# Reading a minibinder interface on a Sediminicola TonB-domain protein

The surface this binder covers is built around an exposed β-strand, with a neighbouring sheet face, a short stretch of helix and several loops. It belongs to a TonB C-terminal domain-containing protein from Sediminicola sp. YIK13, and the binder is a 91-residue minibinder. All structures and binding outcomes here come from a prediction model, and none is measured experimentally.

Target: MKFKYLLLYTTMAAIFLLASCKEKKNDEKSNDQVELKREFSNKNMVPLIENCESDPTLSCLQNTISDIILEEAKKRKVSLINDTLQVEILVKYDGSTSILKNKTSNPLLEKISYDALSSLPEIEPAYTDFQNSYVNMSFSWFIIIQNDVLTNRIKE

Starting binder: MTIEEFLEEVFEEFGPENVDPKDVVLDVKQIPVDPNEDYDEEVEEAIEELAEMAADEVGDDVEAYELEHSKMVDDDGNLLVVVALVKEKKN

Predicted structure:
Amino acid sequence: MKFKYLLLYTTMAAIFLLASCKEKKNDEKSNDQVELKREFSNKNMVPLIENCESDPTLSCLQNTISDIILEEAKKRKVSLINDTLQVEILVKYDGSTSILKNKTSNPLLEKISYDALSSLPEIEPAYTDFQNSYVNMSFSWFIIIQNDVLTNRIKE
Amino acid sequence: MTIEEFLEEVFEEFGPENVDPKDVVLDVKQIPVDPNEDYDEEVEEAIEELAEMAADEVGDDVEAYELEHSKMVDDDGNLLVVVALVKEKKN
């Protein structure tokens, strides 16, 4: 019912009627088969990466990803003297990941981070006991690197 | 309050059988401020940003979603802003 305590803006109608509506056909035949997703073992309300099995927290996940990015910079022998990177990652209920934000003023770091984030190890999706199901979850944080060292590790 | 407790409250509003997990979008942002300072503006800005990003995830169907938000400090002392977009199943 009206869970929003605030009175509604129903008359704030941006009229939705733009007619790209296709006419409905009633004779749709389908023999699509739903592909089974890989089963996950995560039972926590945060996405799980293997390094965090003993500490399944968002902080562990974010710090692990930050470390992966920093390790990639080291592999490429790129020095990061004073750099800031803003990252946002989506982990979908089916385990797929997307990079929603990868922002820095250092173009070398931007490329390193994009490549690292595109090749992350498997991350299992967040699990909710209430539905016995996996949900989509994104999370955003800053990564601050000074003299090749991560200086703003998130509290664990 | 935890992220899971927040989400449980949201599910209780809809009824757990009325929500498909594919229609849940939960966005979390850590706010880099001292929790003991006045951060109301930062929280409000984060809510707006997270709501916009969640709406982009659901695309043109955004009008079918209900938006809830909360802020919390987790067990490790991190300040979090959380947004949930939830669409009720049609039955």
């Amino acid at each position: 019912m009206k869970f929003k305590y605030l009175l509604l803006y129903t008359t704030m109608a941006a009229i939705f009627l733009l007619a790209s509506c296709k006419e409905k056909k009633n004779d749709e035949k389908s023999n699509d088969q739903v592909e089974l997703k890989r089963e996950f073992s995560n039972k926590n309300m945060v996405p799980l990466i293997e390094n965090c099995e003993s500490d399944p927290t968002l902080s562990c996940l974010q710090n692990t990803i930050s470390d992966i990015i920093l390790e990639e910079a080291k592999k490429r022998k790129v020095s990061l003297i004073n750099d800031t990177l803003q990252v946002e990652i989506l982990v979908k209920y089916d385990g797929s990941t997307s990079i929603l934000k990868n922002k820095t003023s250092n173009p070398l770091l931007e490329k390193i981070s994009y490549d690292a984030l595109s090749s992350l190890p498997e991350i299992e999706p967040a699990y909710t006991d209430f539905q016995n199901s996996y949900v989509n979850m994104s999370f955003s944080w800053f990564i601050i690197i000074q003299n090749d060292v991560l200086t703003n590790r998130i509290k664990e | 309050m935890t992220i899971e407790e927040f989400l449980e409250e949201v599910f209780e509003e809809f009824g757990p059988e009325n929500v498909d997990p594919k229609d849940v979008v939960l966005d979390v942002k850590q706010i880099p401020v001292d929790p003991n300072e006045d951060y109301d503006e930062e929280v409000e800005e984060a809510i707006e940003e997270l709501a916009e990003m969640a709406a982009d995830e659901v695309g043109d169907d955004v009008e079918a979603y209900e938006l809830e938000h909360s802020k919390m400090v987790d067990d490790d002392g991190n300040l979090l802003v959380v947004v949930a977009l939830v669409k009720e199943k049609k039955n």

Mutated residues always belong to the binder. Each trial is built on the running best, initially the starting design, and compared with it.

## Helix 1 and the strand pairing

Trial 1 is E4→D/L67→F. In helix 1, E4 rests against target M45 near the like-charged D129, while L67 in strand 2 only grazes target K4. The design ranks lower. The pose shifts, D4 just brushes target M45 and T128, and F67 finds no lasting partner. Aspartate may be too short here, though either mutation could be responsible.

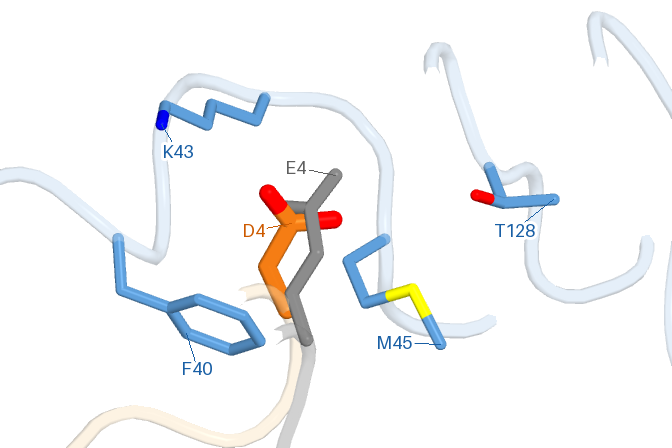
E4→D near target M45 and T128, with the old binder overlaid on the new pose, the old side chain gray, the new one orange and target residues blue. These views use one predicted model apiece and draw its polar contacts as dashes; a bond that most other predictions lack is treated as absent in the text.

Trial 2, E13→K/K29→N, changes a helix 1 residue with no steady target contact and a strand 1 lysine lying against target S140. The ranking hardly moves, so neither is kept. K13 stays unengaged and N29 hydrogen-bonds to S140, suggesting that position 29 accepts different polar side chains.

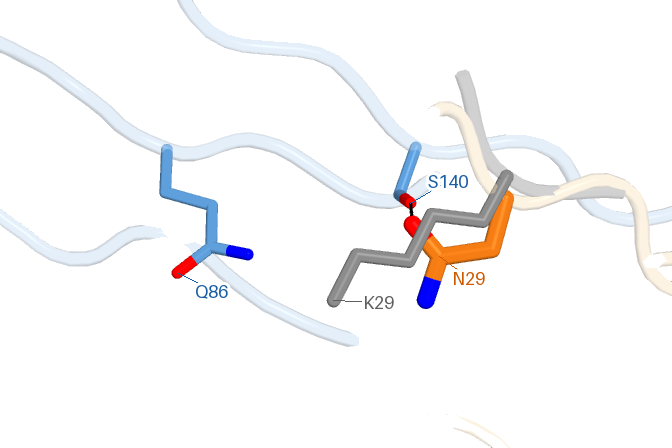
K29→N beside target Q86 and S140.

Trial 3 is P16→V/L26→Q. Loop residue P16 skims target Q131. In strand 1, L26 leans on target M137 and pairs its backbone with N136 and S138. The result is a predicted loss. The binder docks differently, V16 is disengaged, and Q26 loses the pairing. A polar amide probably suits the greasy M137 poorly, although removing proline may also loosen the loop.

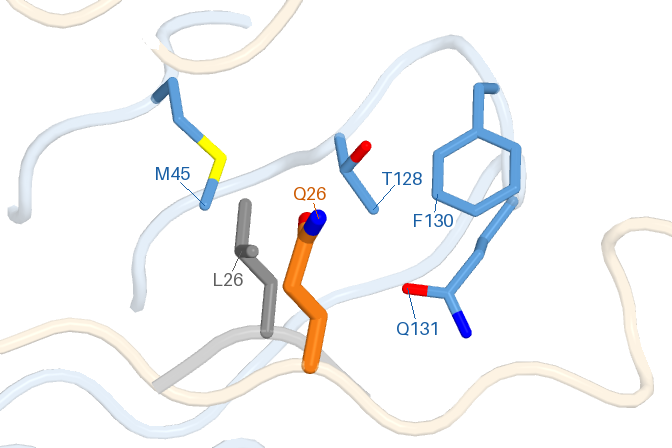
L26→Q near target M45, F130 and Q131, with the old binder overlaid on the new pose.

## Helix 2, the sheet face and nearby loops

Trial 4 tests E57→S/E66→R. E57 in helix 2 lies against target L90, and E66 in strand 2 lightly touches target K4. This pair ranks lower. Neither replacement holds a contact, and binder V24 loses its backbone hydrogen bond to target N136. Serine may offer too little nonpolar surface for the sheet face, but the charge reversal could also contribute.

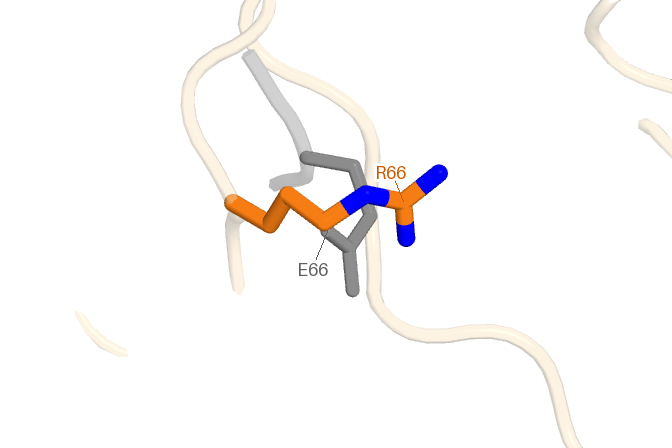
E66→R with the old binder overlaid on the new pose and no target residue close enough to draw.

Trial 5, D27→A/K29→Y, alters strand 1. D27 hydrogen-bonds to target S138 close to the acidic E88, and K29 rests on S140. The pair brings a predicted gain and becomes the running best. A27 only brushes S138, while Y29 still lies against S140. Relief of charge repulsion plausibly outweighs the lost hydrogen bond, though this trial cannot separate the mutations.

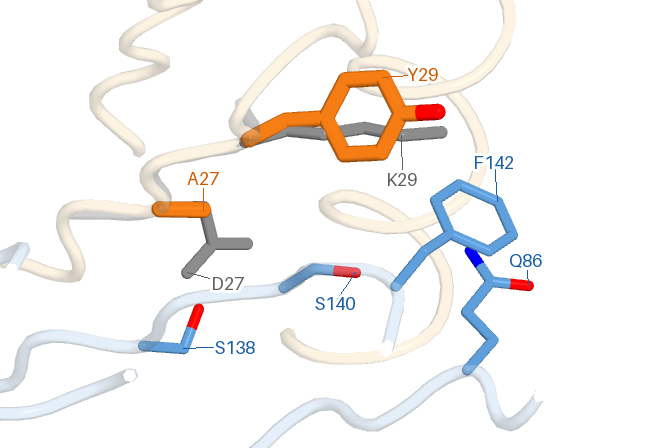
D27→A/K29→Y with target Q86, S138, S140 and F142.

Trial 6 is E4→Y/D74→Y. In the running best, E4 touches target M45 and hydrogen-bonds to the D129 backbone, while D74 in strand 2 has no regular partner. A predicted loss follows. Y4 nestles against target F40, M45 and F130 but drops the hydrogen bond, and Y74 stays unengaged. Aromatic packing may not compensate for that bond, or the second tyrosine may carry its own cost.

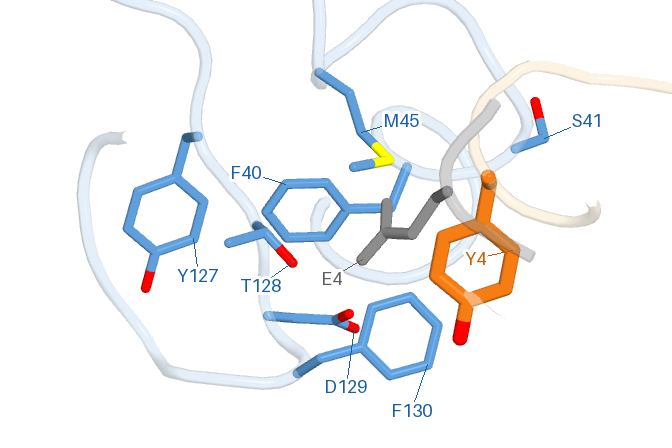
E4→Y among target F40, M45, D129 and F130.

Trial 7, M53→L/E57→A, changes helix 2 residues that rest on target L100 and L90, respectively. The design ranks about level and is not kept. In a shifted pose, L53 meets target E88 and A57 takes over L100. The nonpolar contacts seem simply to be redistributed, and this alanine shows that a short side chain at 57 can be accommodated.

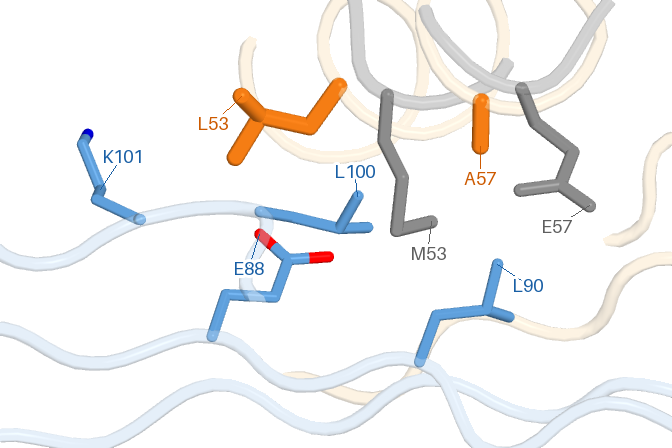
M53→L/E57→A near target E88, L90 and L100, with the old binder overlaid on the new pose.

Trial 8 combines E8→R/A27→S. E8 in helix 1 lies against target F130, and A27 skims S138. There is no clear predicted change, and the running best stands. R8 keeps the F130 contact, probably because both long side chains can lay their carbon stems on the ring. S27 restores a hydrogen bond to S138 without a negative charge, to no evident benefit.

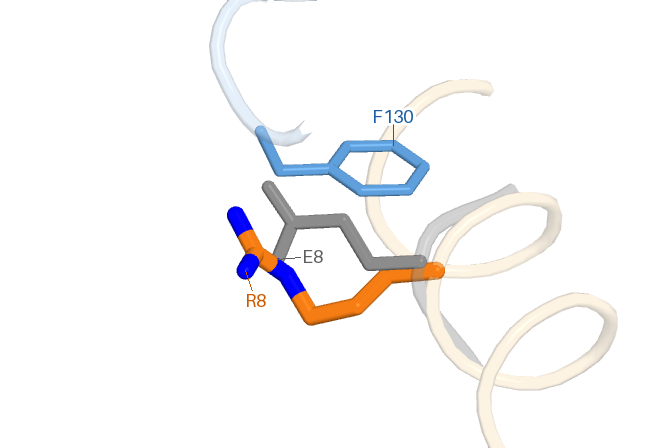
E8→R beside target F130, with the old binder overlaid on the new pose.

Trial 9 is E4→D/E8→R, where E4 engages target M45 and the D129 backbone and E8 touches F130. This design ranks lower. R8 stays on F130, but D4 trades glutamate's contacts for a hydrogen bond to target N44. Since R8 appears tolerated in trial 8 and both D4 designs lose ground, the shorter reach at position 4 is the likelier cause.

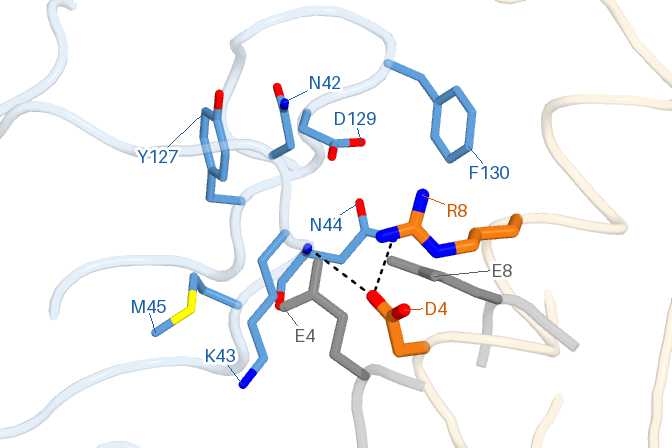
E4→D/E8→R with target N44, M45, D129 and F130.

Trial 10, Y29→K/D75→E, replaces the tyrosine on target S140 and a loop aspartate with no steady contact. It ranks higher and takes over as the running best. K29 rests on S140, and E75 remains unengaged. As the pose shifts, binder E4 and L7 reach target F130, and binder E49 hydrogen-bonds to target Q86. The mutated residues' own contacts do not explain the gain. Tyrosine is evidently dispensable, which points to D27→A as the useful part of trial 5.

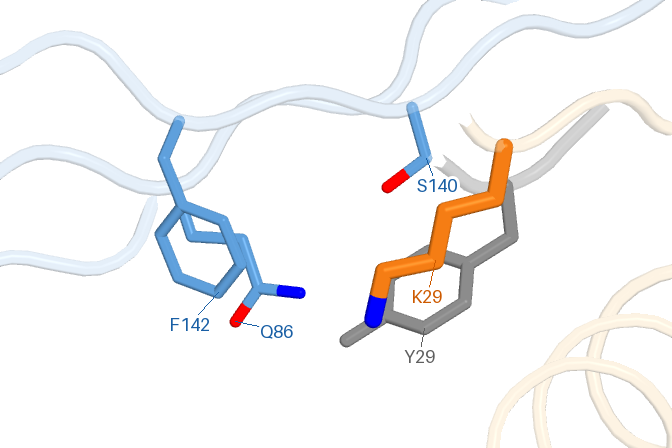
Y29→K beside target Q86, S140 and F142.

Trial 11 is K22→A/E57→Q. Loop residue K22 touches target Y93 and hydrogen-bonds through its backbone to N136, while E57 lies on L90. The outcome is a predicted gain, and both mutations carry forward. A22 keeps the lysine's contacts. Q57 spans target L90 and L100 and hydrogen-bonds to S138. Binder Q30 and E49 gain hydrogen bonds to target S59 and S140, respectively, though E49 gives up Q86 and a salt bridge to K101. Glutamine plausibly helps by combining glutamate's reach with a neutral hydrogen-bonding tip, but A22 may share the credit.

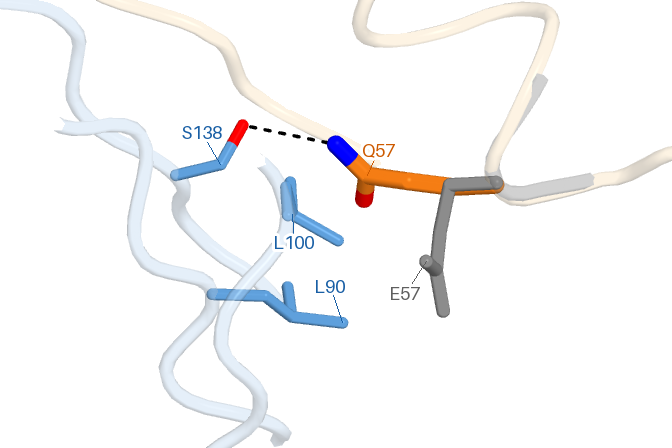
E57→Q with target L90, L100 and S138, and the old binder overlaid on the new pose.

## The surfaces around M45, F130 and L58

Trial 12, L7→Q/E9→V, changes two helix 1 residues. L7 sits against target M45 and F130, whereas E9 has no lasting contact. The design ranks lower. In a different pose, Q7 keeps F130 and hydrogen-bonds to target T128 and Q131 but leaves M45, and V9 remains unengaged. This greasy patch probably prefers leucine, although valine's weak helix propensity could matter too.

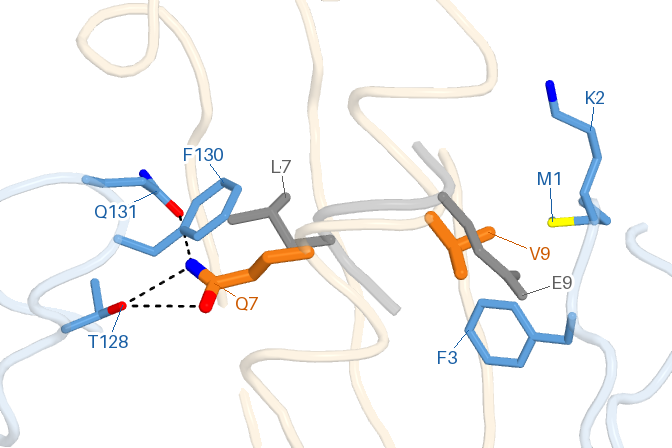
L7→Q/E9→V near target T128, F130 and Q131, with the old binder overlaid on the new pose.

Trial 13 is P16→Y/Q30→M. P16 grazes target Q131, and Q30 in strand 1 hydrogen-bonds to S59. The predicted loss is large. The binder sits differently, with Y16 unengaged and M30 against target L58 and F139, its backbone paired with S138 and S140. Those are V28's partners in the running best, so the strand appears to slip by two residues. Methionine may lure it out of register, but both trials replacing P16 change the pose, so the loop is also suspect.

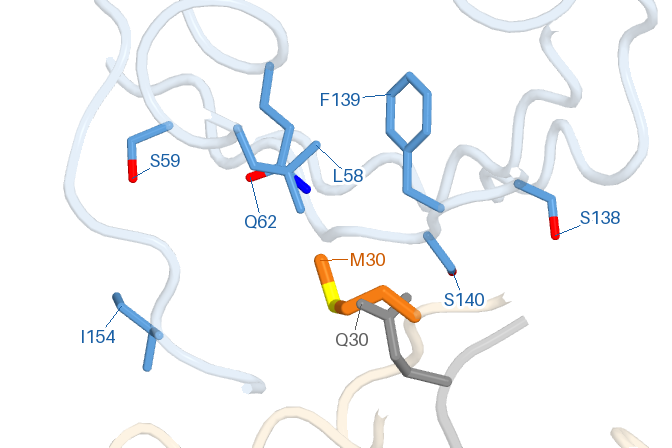
Q30→M among target L58, S59, S138, F139 and S140.

Trial 14 tests E8→Y/V28→S. E8 touches target F130. V28 in strand 1 fits against target L58, M137 and F139 and pairs its backbone with S138 and S140. This design ranks far lower. Y8 stays on F130, though binder E4 and L7 lose it. S28 keeps the backbone pairing but none of the hydrophobic packing. That missing packing is the likeliest cause, although tyrosine may also disturb helix 1.

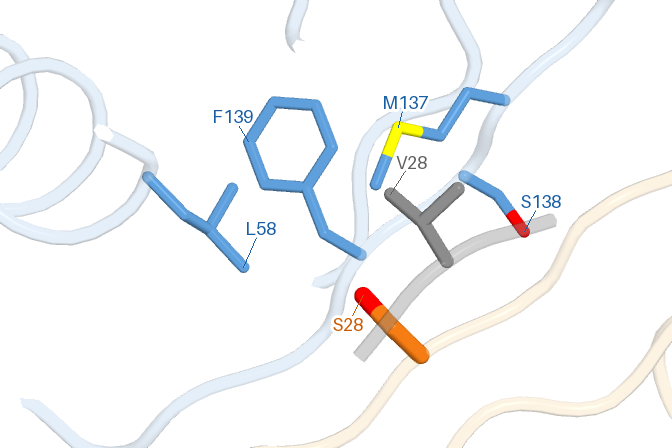
V28→S with target L58, M137, S138 and F139.

Trial 15 is A22→K/L80→A. A22 contacts target Y93 and N136, and L80 in strand 3 rests on target L58. The pair gives a large predicted loss. The binder adopts another pose, in which neither new residue holds a contact. Earlier running bests accommodate K22, so suspicion falls mainly on L80→A, which removes hydrophobic bulk beside L58 and may also weaken the binder's fold.

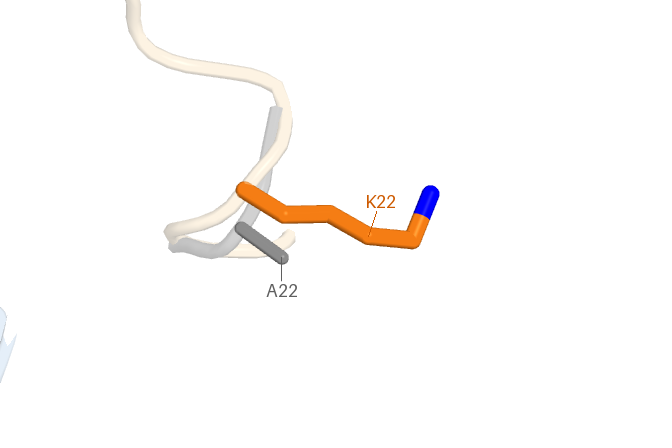
A22→K with the old binder overlaid on the new pose and no target residue close enough to draw.

## The whole interface

The overall best is the trial 11 design, carrying K22→A/D27→A/E57→Q/D75→E relative to the start. It ranks far higher than the starting binder, with a confidently predicted interface.

Final binder: MTIEEFLEEVFEEFGPENVDPADVVLAVKQIPVDPNEDYDEEVEEAIEELAEMAADQVGDDVEAYELEHSKMVDEDGNLLVVVALVKEKKN

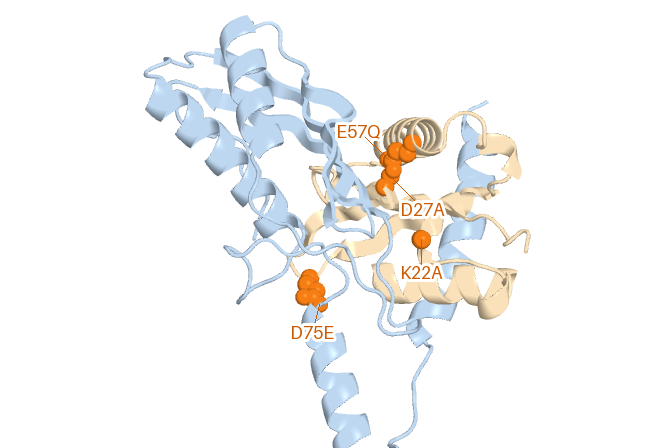
The final complex, with the target pale blue, the binder pale orange and side chains that differ from the start as orange spheres.

Because mutations come in pairs, individual preferences remain inferences. The predictions favor a binder whose V24, L26 and V28 pair their backbones with the target's N136–S140 strand. Hydrophobic side chains support that pairing, with L26 on target M137, V28 against L58, M137 and F139, and L80 on L58.

In helix 1, they favor leucine at 7 against target M45 and F130, and glutamate at 4, long enough to reach the D129 backbone. On the sheet face, they favor a small, uncharged residue at 27 and glutamine at 57, reaching target L90, L100 and S138. Positions 8 and 29 look more permissive, and alanine suffices at 22.

The modelled results argue against negative charge at 27 near target E88, polar replacements at 7, 26 or 28, and trimming L80. P16 and Q30 are also safer left alone, since designs that replace them rank lower and dock differently.